# Designing a minibinder against human VAPA

The target is the MSP domain of human vesicle-associated membrane protein-associated protein A (VAPA): ILVLDPPTDLKFKGPFTDVVTTNLKLRNPSDRKVCFKVKTTAPRRYCVRPNSGIIDPGSTVTVSVMLQPFDYDPNEKSKHKFMVQTIFAPPNTSDMEAVWKEAKPDELMDSKLRCVFE

The starting design is a 77-residue minibinder: EEYEIEIEAEDDDDAVEQIRRFMRENGGTDVWEELDDEYANLFFELDGYVYVFEFEKNQKGNKYRVRYYYMPKEDYV

Backbone model:
């Protein structure tokens, strides 16, 4: 399991006439490597870098979430969501794709975040 | 490019199932579903594309306005 900063809300501060970037920090507090993937409900609106990877024990990875320009309506709530899906990496793994393909449902952990436009 | 269709469904669950059936019958495979209390978002992979369907839940009556779009799989997050 990862510690997320921010834990529940990704905030993007306007104006939204150009790309707005916010950072999501993923900290691995465990003594094991953690594989992660980042998913969103609005893939046309966001560029996410990196969108997957491995975090060493005790380390932190910063994910840049870049919101593309759009016609902002302050009266409309954002329906955009993000999910960080994680699994502990097996010892001595060299193949990330195998880890995700062989993962059992009870080995996966999901953290959800909602997007907030300010 | 975004498209909009109207489907007839008994309720939110039936609308979700109709979209699933349509995509699966055409060879699509499920990628992800995000269903909250206000919106349904369904993601499928078909022929190298990711298809995304979205509709607002709890609509009155049995008619559902469903928006969808698609993108090359390599462009998906």
């Amino acid at each position: 399991i990862l510690v997320l900063d921010p834990p529940t809300d990704l905030k993007f501060k306007g104006p939204f006439t150009d790309v707005v970037t916010t950072n999501l920090k993923l900290r691995n507090p465990s003594d094991r490597k953690v594989c992660f993937k980042v998913k969103t409900t609005a893939p046309r609106r966001y560029c996410v870098r990196p969108n997957s990877g491995i975090i060493d024990p005790g380390s932190t990875v910063t994910v840049s979430v870049m919101l593309q320009p759009f016609d902002y309506d302050p009266n409309e709530k954002s329906k955009h969501k993000f999910m960080v899906q994680t699994i502990f990496a097996p010892p001595n793994t060299s193949d990330m794709e195998a880890v995700w393909k062989e993962a059992k449902p009870d080995e996966l952990m999901d953290s959800k975040l909602r997007c907030v436009f300010e | 490019e975004e498209y909009e269709i109207e489907i007839e469904a008994e309720d939110d669950d039936d609308a979700v199932e109709q979209i699933r059936r349509f995509m699966r019958e055409n060879g699509g495979t499920d990628v992800w579903e995000e269903l909250d209390d206000e919106y349904a978002n369904l993601f499928f992979e078909l022929d190298g594309y990711v298809y995304v369907f979205e509709f607002e839940k709890n609509q009155k009556g049995n008619k559902y306005r469903v928006r969808y779009y698609y993108m090359p799989k390599e462009d998906y997050v």

The site on the target runs along strand residues V38, K39 and T40, through a loop at T41, to P43 and R44 in a helix. Nearby lie Y46, V48, N51 and M83, along with the lysines K79, K81 and K112.

All structures and binding effects described here are computed, and none is measured. Each candidate adds mutations to the baseline, the best binder so far, and is compared with it.

## The binder's loops and strands

Is D36E/Y76T predicted to mature affinity?

No, it is predicted to erode it. The mutations lengthen an acidic side chain in one binder loop and remove an aromatic ring from another. Neither this candidate nor the starting design can be placed reliably on the target, so contacts cannot explain the loss.

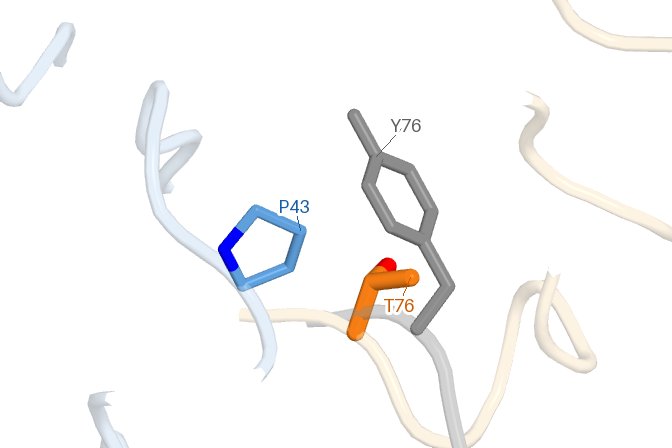
Y76T is shown near target P43, with the old side chain gray, the new one orange and the target's residues blue. Throughout, dashed lines are the polar contacts of just the one model drawn; some don't hold up in repeat predictions, and the text doesn't count them.

Is D36P/Y69W expected to bind more strongly or more weakly than the baseline?

More weakly, by prediction. Proline restricts the loop's backbone, and tryptophan enlarges a ring on the binder's fifth strand. The binding position remains uncertain, so the cause is unknown, and both mutations are dropped.

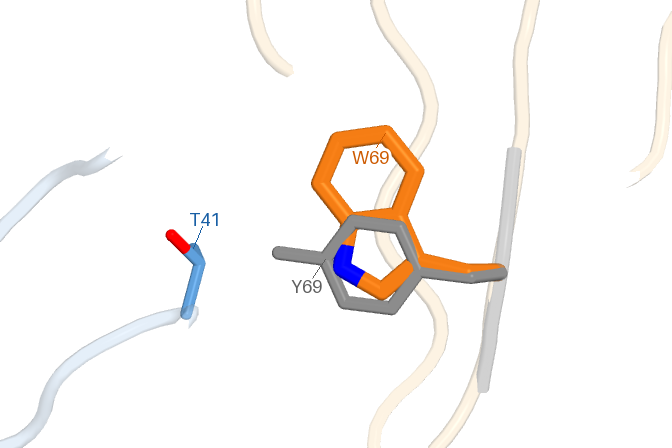
Y69W is shown near target T41, with the old binder laid onto the new pose.

Which way does predicted binding move with W32I/Y69W?

Downward. The same tryptophan at position 69 now accompanies a branched aliphatic side chain on the second strand. Again there is no dependable complex to interpret, and the baseline stays.

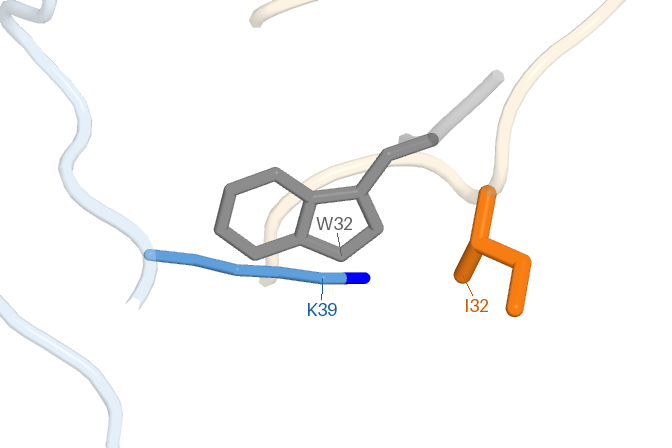
W32I is shown near target K39, with the old binder superimposed on the new pose.

Does W32T/M71D count as an affinity-maturing change in the model?

No, modelled affinity declines. Two large hydrophobic side chains on the second and fifth strands become small and polar. That may remove useful packing surface, but no reliable contacts support the idea. The starting design remains the baseline.

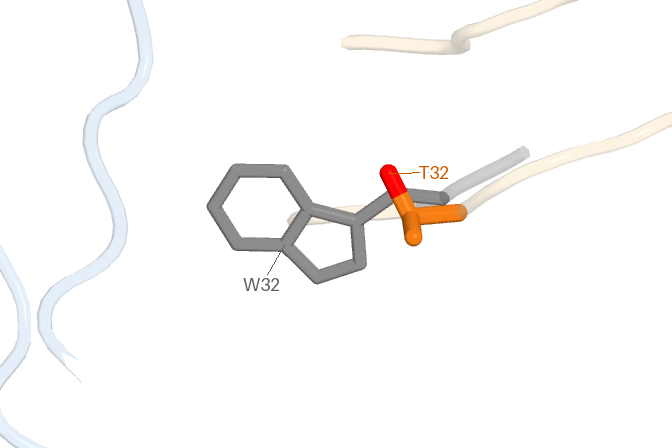
W32T is shown with the old binder laid onto the new pose and no target residue close enough to draw.

## The binder's sheet and tail beside the target

Is N41F/F43H a stronger or weaker predicted binder than the baseline?

Stronger, and it becomes the baseline. With these two mutations on the third strand, the binder has a credible modelled position for the first time. Its F41 rests against target T41 and K79, while its H43 touches target T41 and P43 and hydrogen-bonds to the backbone of T41.

Histidine keeps a flat ring while adding polar atoms that phenylalanine lacks, which may help locate the sheet against the target loop. The mutations arrive together, however, so neither earns sole credit.

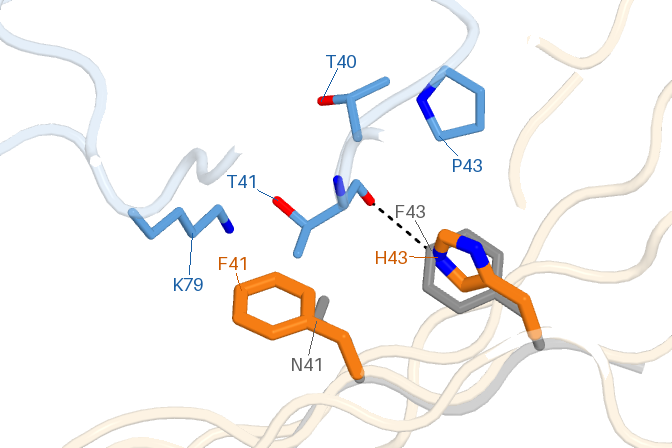
N41F and F43H are shown with target T40, T41, P43 and K79.

In which direction does E54L/V77E shift computed binding?

Sharply downward. In the baseline, E54 on the binder's fourth strand forms a salt bridge with target K79, and the terminal V77 grazes target V38, K39, T40 and N51. The candidate no longer has a well-defined placement and is discarded. Leucine cannot pair with lysine's charge, a plausible cause, though the added negative charge at the tail may contribute.

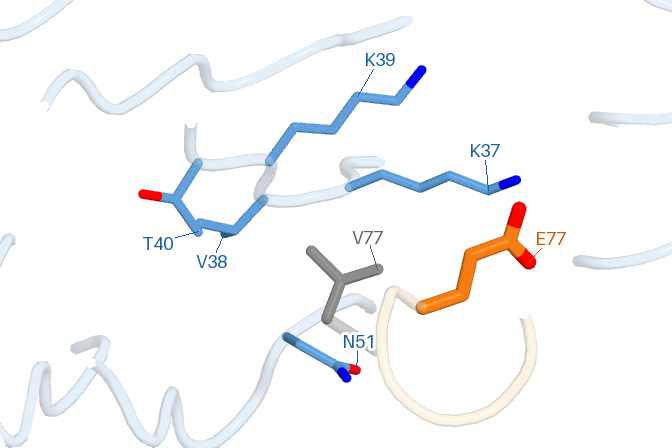
V77E is shown with target K37, V38, K39, T40 and N51.

Is E34D/V77L expected to mature affinity?

No, predicted affinity stays about flat. Binder E34 lies against target T41, K81 and K112, forming a salt bridge with K112. The shorter D34 pairs with both lysines but packs only against T41. At the tail, leucine reaches farther than valine, settling on target K39, T40 and V48, with its backbone hydrogen-bonded to N51.

Elsewhere, binder V31 loses a backbone hydrogen bond to target K39, and binder E54 loses its packing against target K79. The gains and losses may cancel, and neither mutation is kept.

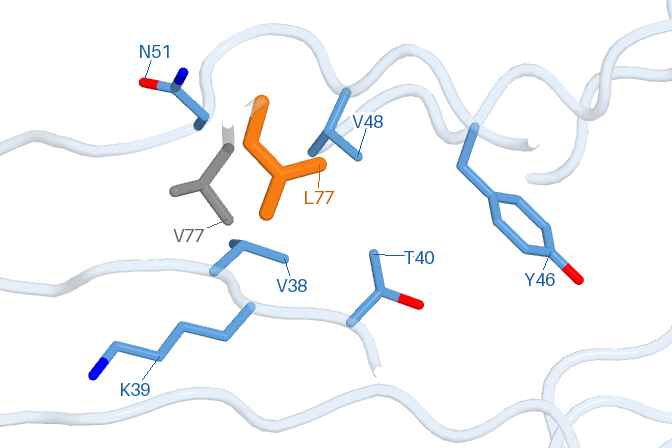
V77L is shown with target V38, K39, T40, Y46, V48 and N51.

Does the model make W32F/E34F a stronger or weaker binder than the baseline?

Much stronger, by prediction, and both mutations are carried forward. On the second strand, F32 covers the same target residues as tryptophan: K39, T40, T41 and M83. F34 gives up the salt bridge but retains contact with target T41, K81 and K112 and adds M83. Binder M71 also gains target R44, although binder V31 loses its hydrogen bond to target K39 and binder D36 its packing against target K81.

A likely reading is that methionine and the hydrocarbon stems of the lysines form a patch suited to two phenyl rings. A lysine-rich surface need not call for acids everywhere. Each ring's share of the gain is unresolved.

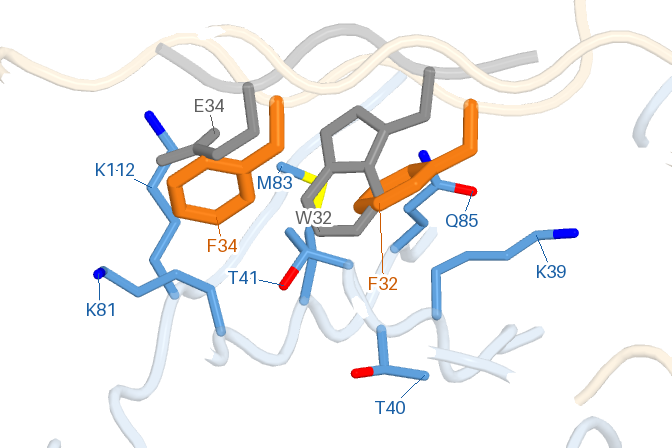
W32F and E34F are shown with target K39, T40, T41, K81, M83, Q85 and K112.

## The binder's ends and outer surface

Which way does modelled binding go with Y39S/Y76E?

Downward, so the baseline holds. Binder Y39, on the third strand, lies against target K79, which serine hardly reaches. In the tail, E76 still meets target P43, but has no ring to lay against the proline. Binder V77 also loses its packing with target T40, P43 and V48.

A salt bridge forms between binder E56 and target K79, as does a backbone hydrogen bond between binder V77 and target V48. These polar gains apparently fail to repay the lost packing.

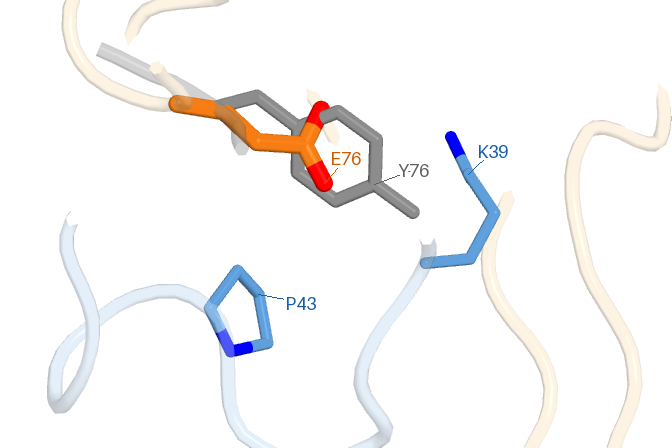
Y76E is shown with target K39 and P43.

Would P72R/V77Q be predicted to mature affinity?

Yes, slightly, and it becomes the baseline. Position 72, on the binder's fifth strand, has no lasting target contact as either proline or arginine. V77 packs against target T40, P43 and V48 and hydrogen-bonds through its backbone to N51, whereas Q77 only brushes these and neighboring residues. The contacts do not explain the small gain.

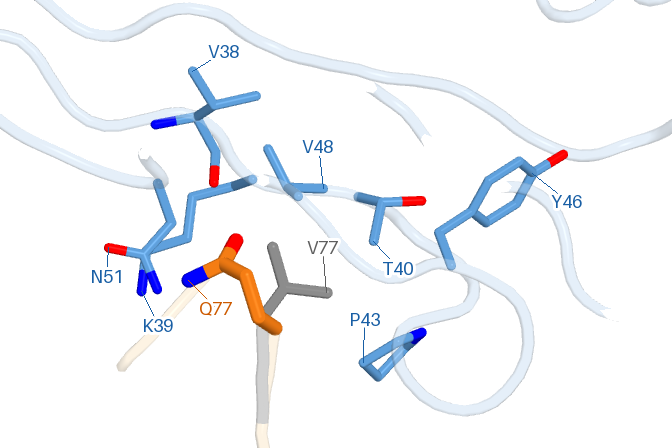
V77Q is shown with target V38, K39, T40, P43, Y46, V48 and N51.

Is E6I/G61N computed to be stronger or weaker than the baseline?

Neither, it is predicted to be about on par, and it is not kept. Position 6 on the first strand and position 61 in a loop make no sustained contact before or after, which fits a neutral result. New packing of binder D36 against target K81 and binder Q77 against target T40 brings no clear benefit.

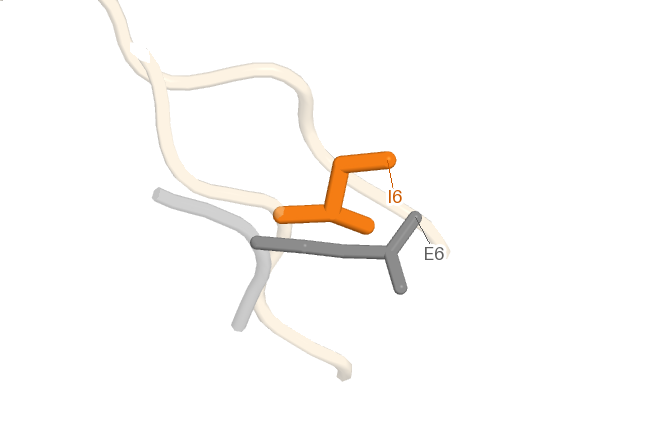
E6I is shown with no target residue near enough to draw.

## Around target T41 and V48

Does predicted binding move up or down with F41N/Q77T?

It shows no clear change, and the baseline stays. Restoring asparagine at binder position 41 gives up contact with target K79, but keeps target T41 and adds a hydrogen bond to its backbone. Replacing the loosely held glutamine, T77 packs against target V48 and N51 and forms hydrogen bonds with N51 and the backbone of Y46. Binder E54 gains packing with target K79, while binder F32 loses target T40.

The ring at position 41 thus seems replaceable, at least alongside this tail mutation.

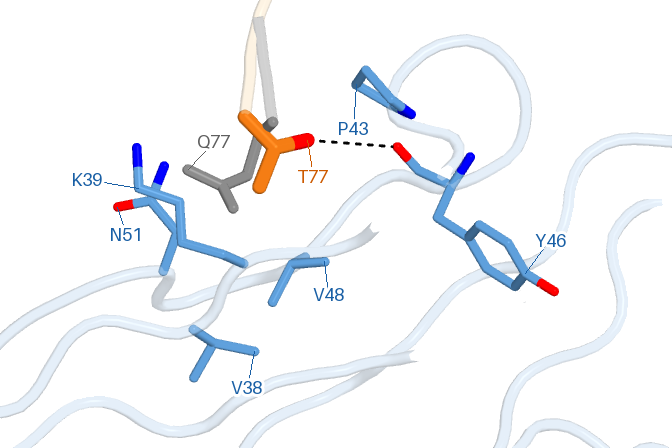
Q77T is shown with target V38, K39, P43, Y46, V48 and N51.

Is F41T/M71V an affinity-maturing change by prediction?

No, computed affinity erodes, and the candidate is dropped. Threonine at binder position 41 touches target T41, but has neither phenylalanine's contact with target K79 nor asparagine's hydrogen bond. Valine at position 71, shorter than methionine, keeps target R44 but loses P43. Target K79 gains a hydrogen bond from binder Y39 but loses its salt bridge with binder E54. Reduced packing, the broken charge pair or both could be responsible.

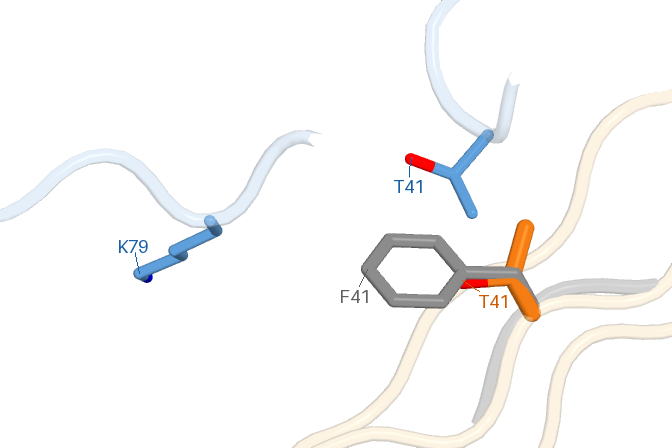
Binder mutation F41T is shown with target T41 and K79.

Is F32E/Q77I expected to be a stronger or weaker binder than the baseline?

Far weaker in the model, so it is discarded. Binder E32 forms a salt bridge with target K39 but abandons T40, T41 and M83. Binder F34 shifts from target K81 and K112 toward K39 and T40.

Binder I77 sits more firmly than glutamine, against target V38, K39, T40 and V48 with a backbone hydrogen bond to N51, and binder E38 gains a salt bridge with target K77. Since the similar leucine at position 77 appears in a neutral candidate, losing the ring at position 32 is the likelier cause, though it is not isolated.

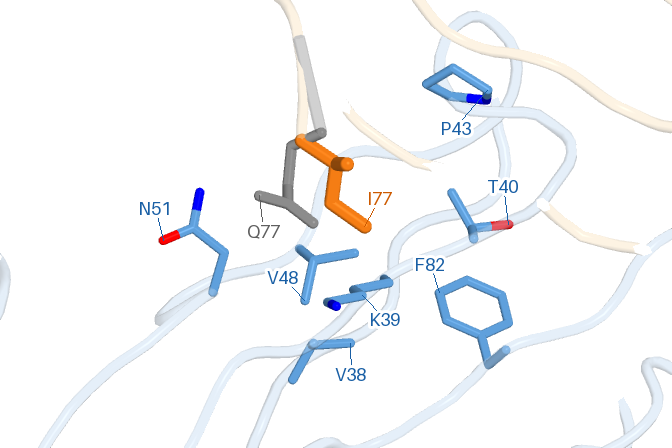
Q77I is shown with target V38, K39, T40, P43, V48, N51 and F82.

## The whole interface

The best design carries W32F/E34F/N41F/F43H/P72R/V77Q: EEYEIEIEAEDDDDAVEQIRRFMRENGGTDVFEFLDDEYAFLHFELDGYVYVFEFEKNQKGNKYRVRYYYMRKEDYQ

It is predicted to bind far better than the starting design, with a confidently modelled interface.

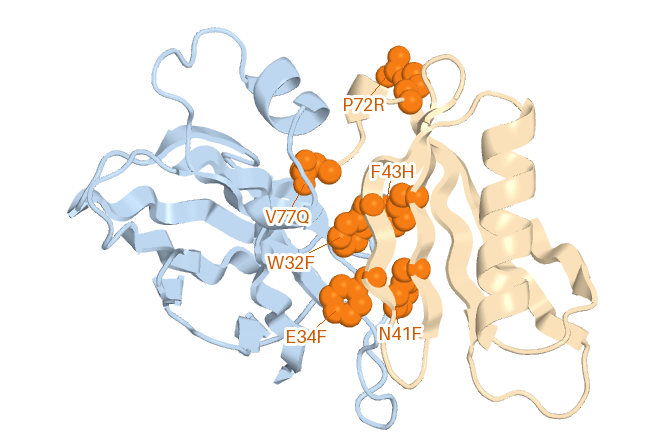
The final complex is shown with the target pale blue, the binder pale orange and the side chains that differ from the start as orange spheres.

What does this target want from a binder?

The predictions favor a sheet with an aromatic face. Phenylalanines at binder positions 32 and 34 cover target T41, M83 and the adjacent lysines. Histidine at 43 meets target T41 and P43, alongside phenylalanine or possibly asparagine at 41. Binder V52, M71 and Y76 offer hydrophobic surface to target P43, while binder Y69 and M71 lie against target R44, and binder Y39 against target K79. Acids complete the interface, with binder E54 pairing with target K79, D36 with K81, and E2 with R44.

Because the mutations come in pairs, lessons about single positions are inferences. The predictions disfavor candidates that remove the ring at 32, replace the acid at 54, or shrink the side chains at 39, 71 and 76. They give little reason to pursue closer contact at position 77, especially at the expense of the aromatic face.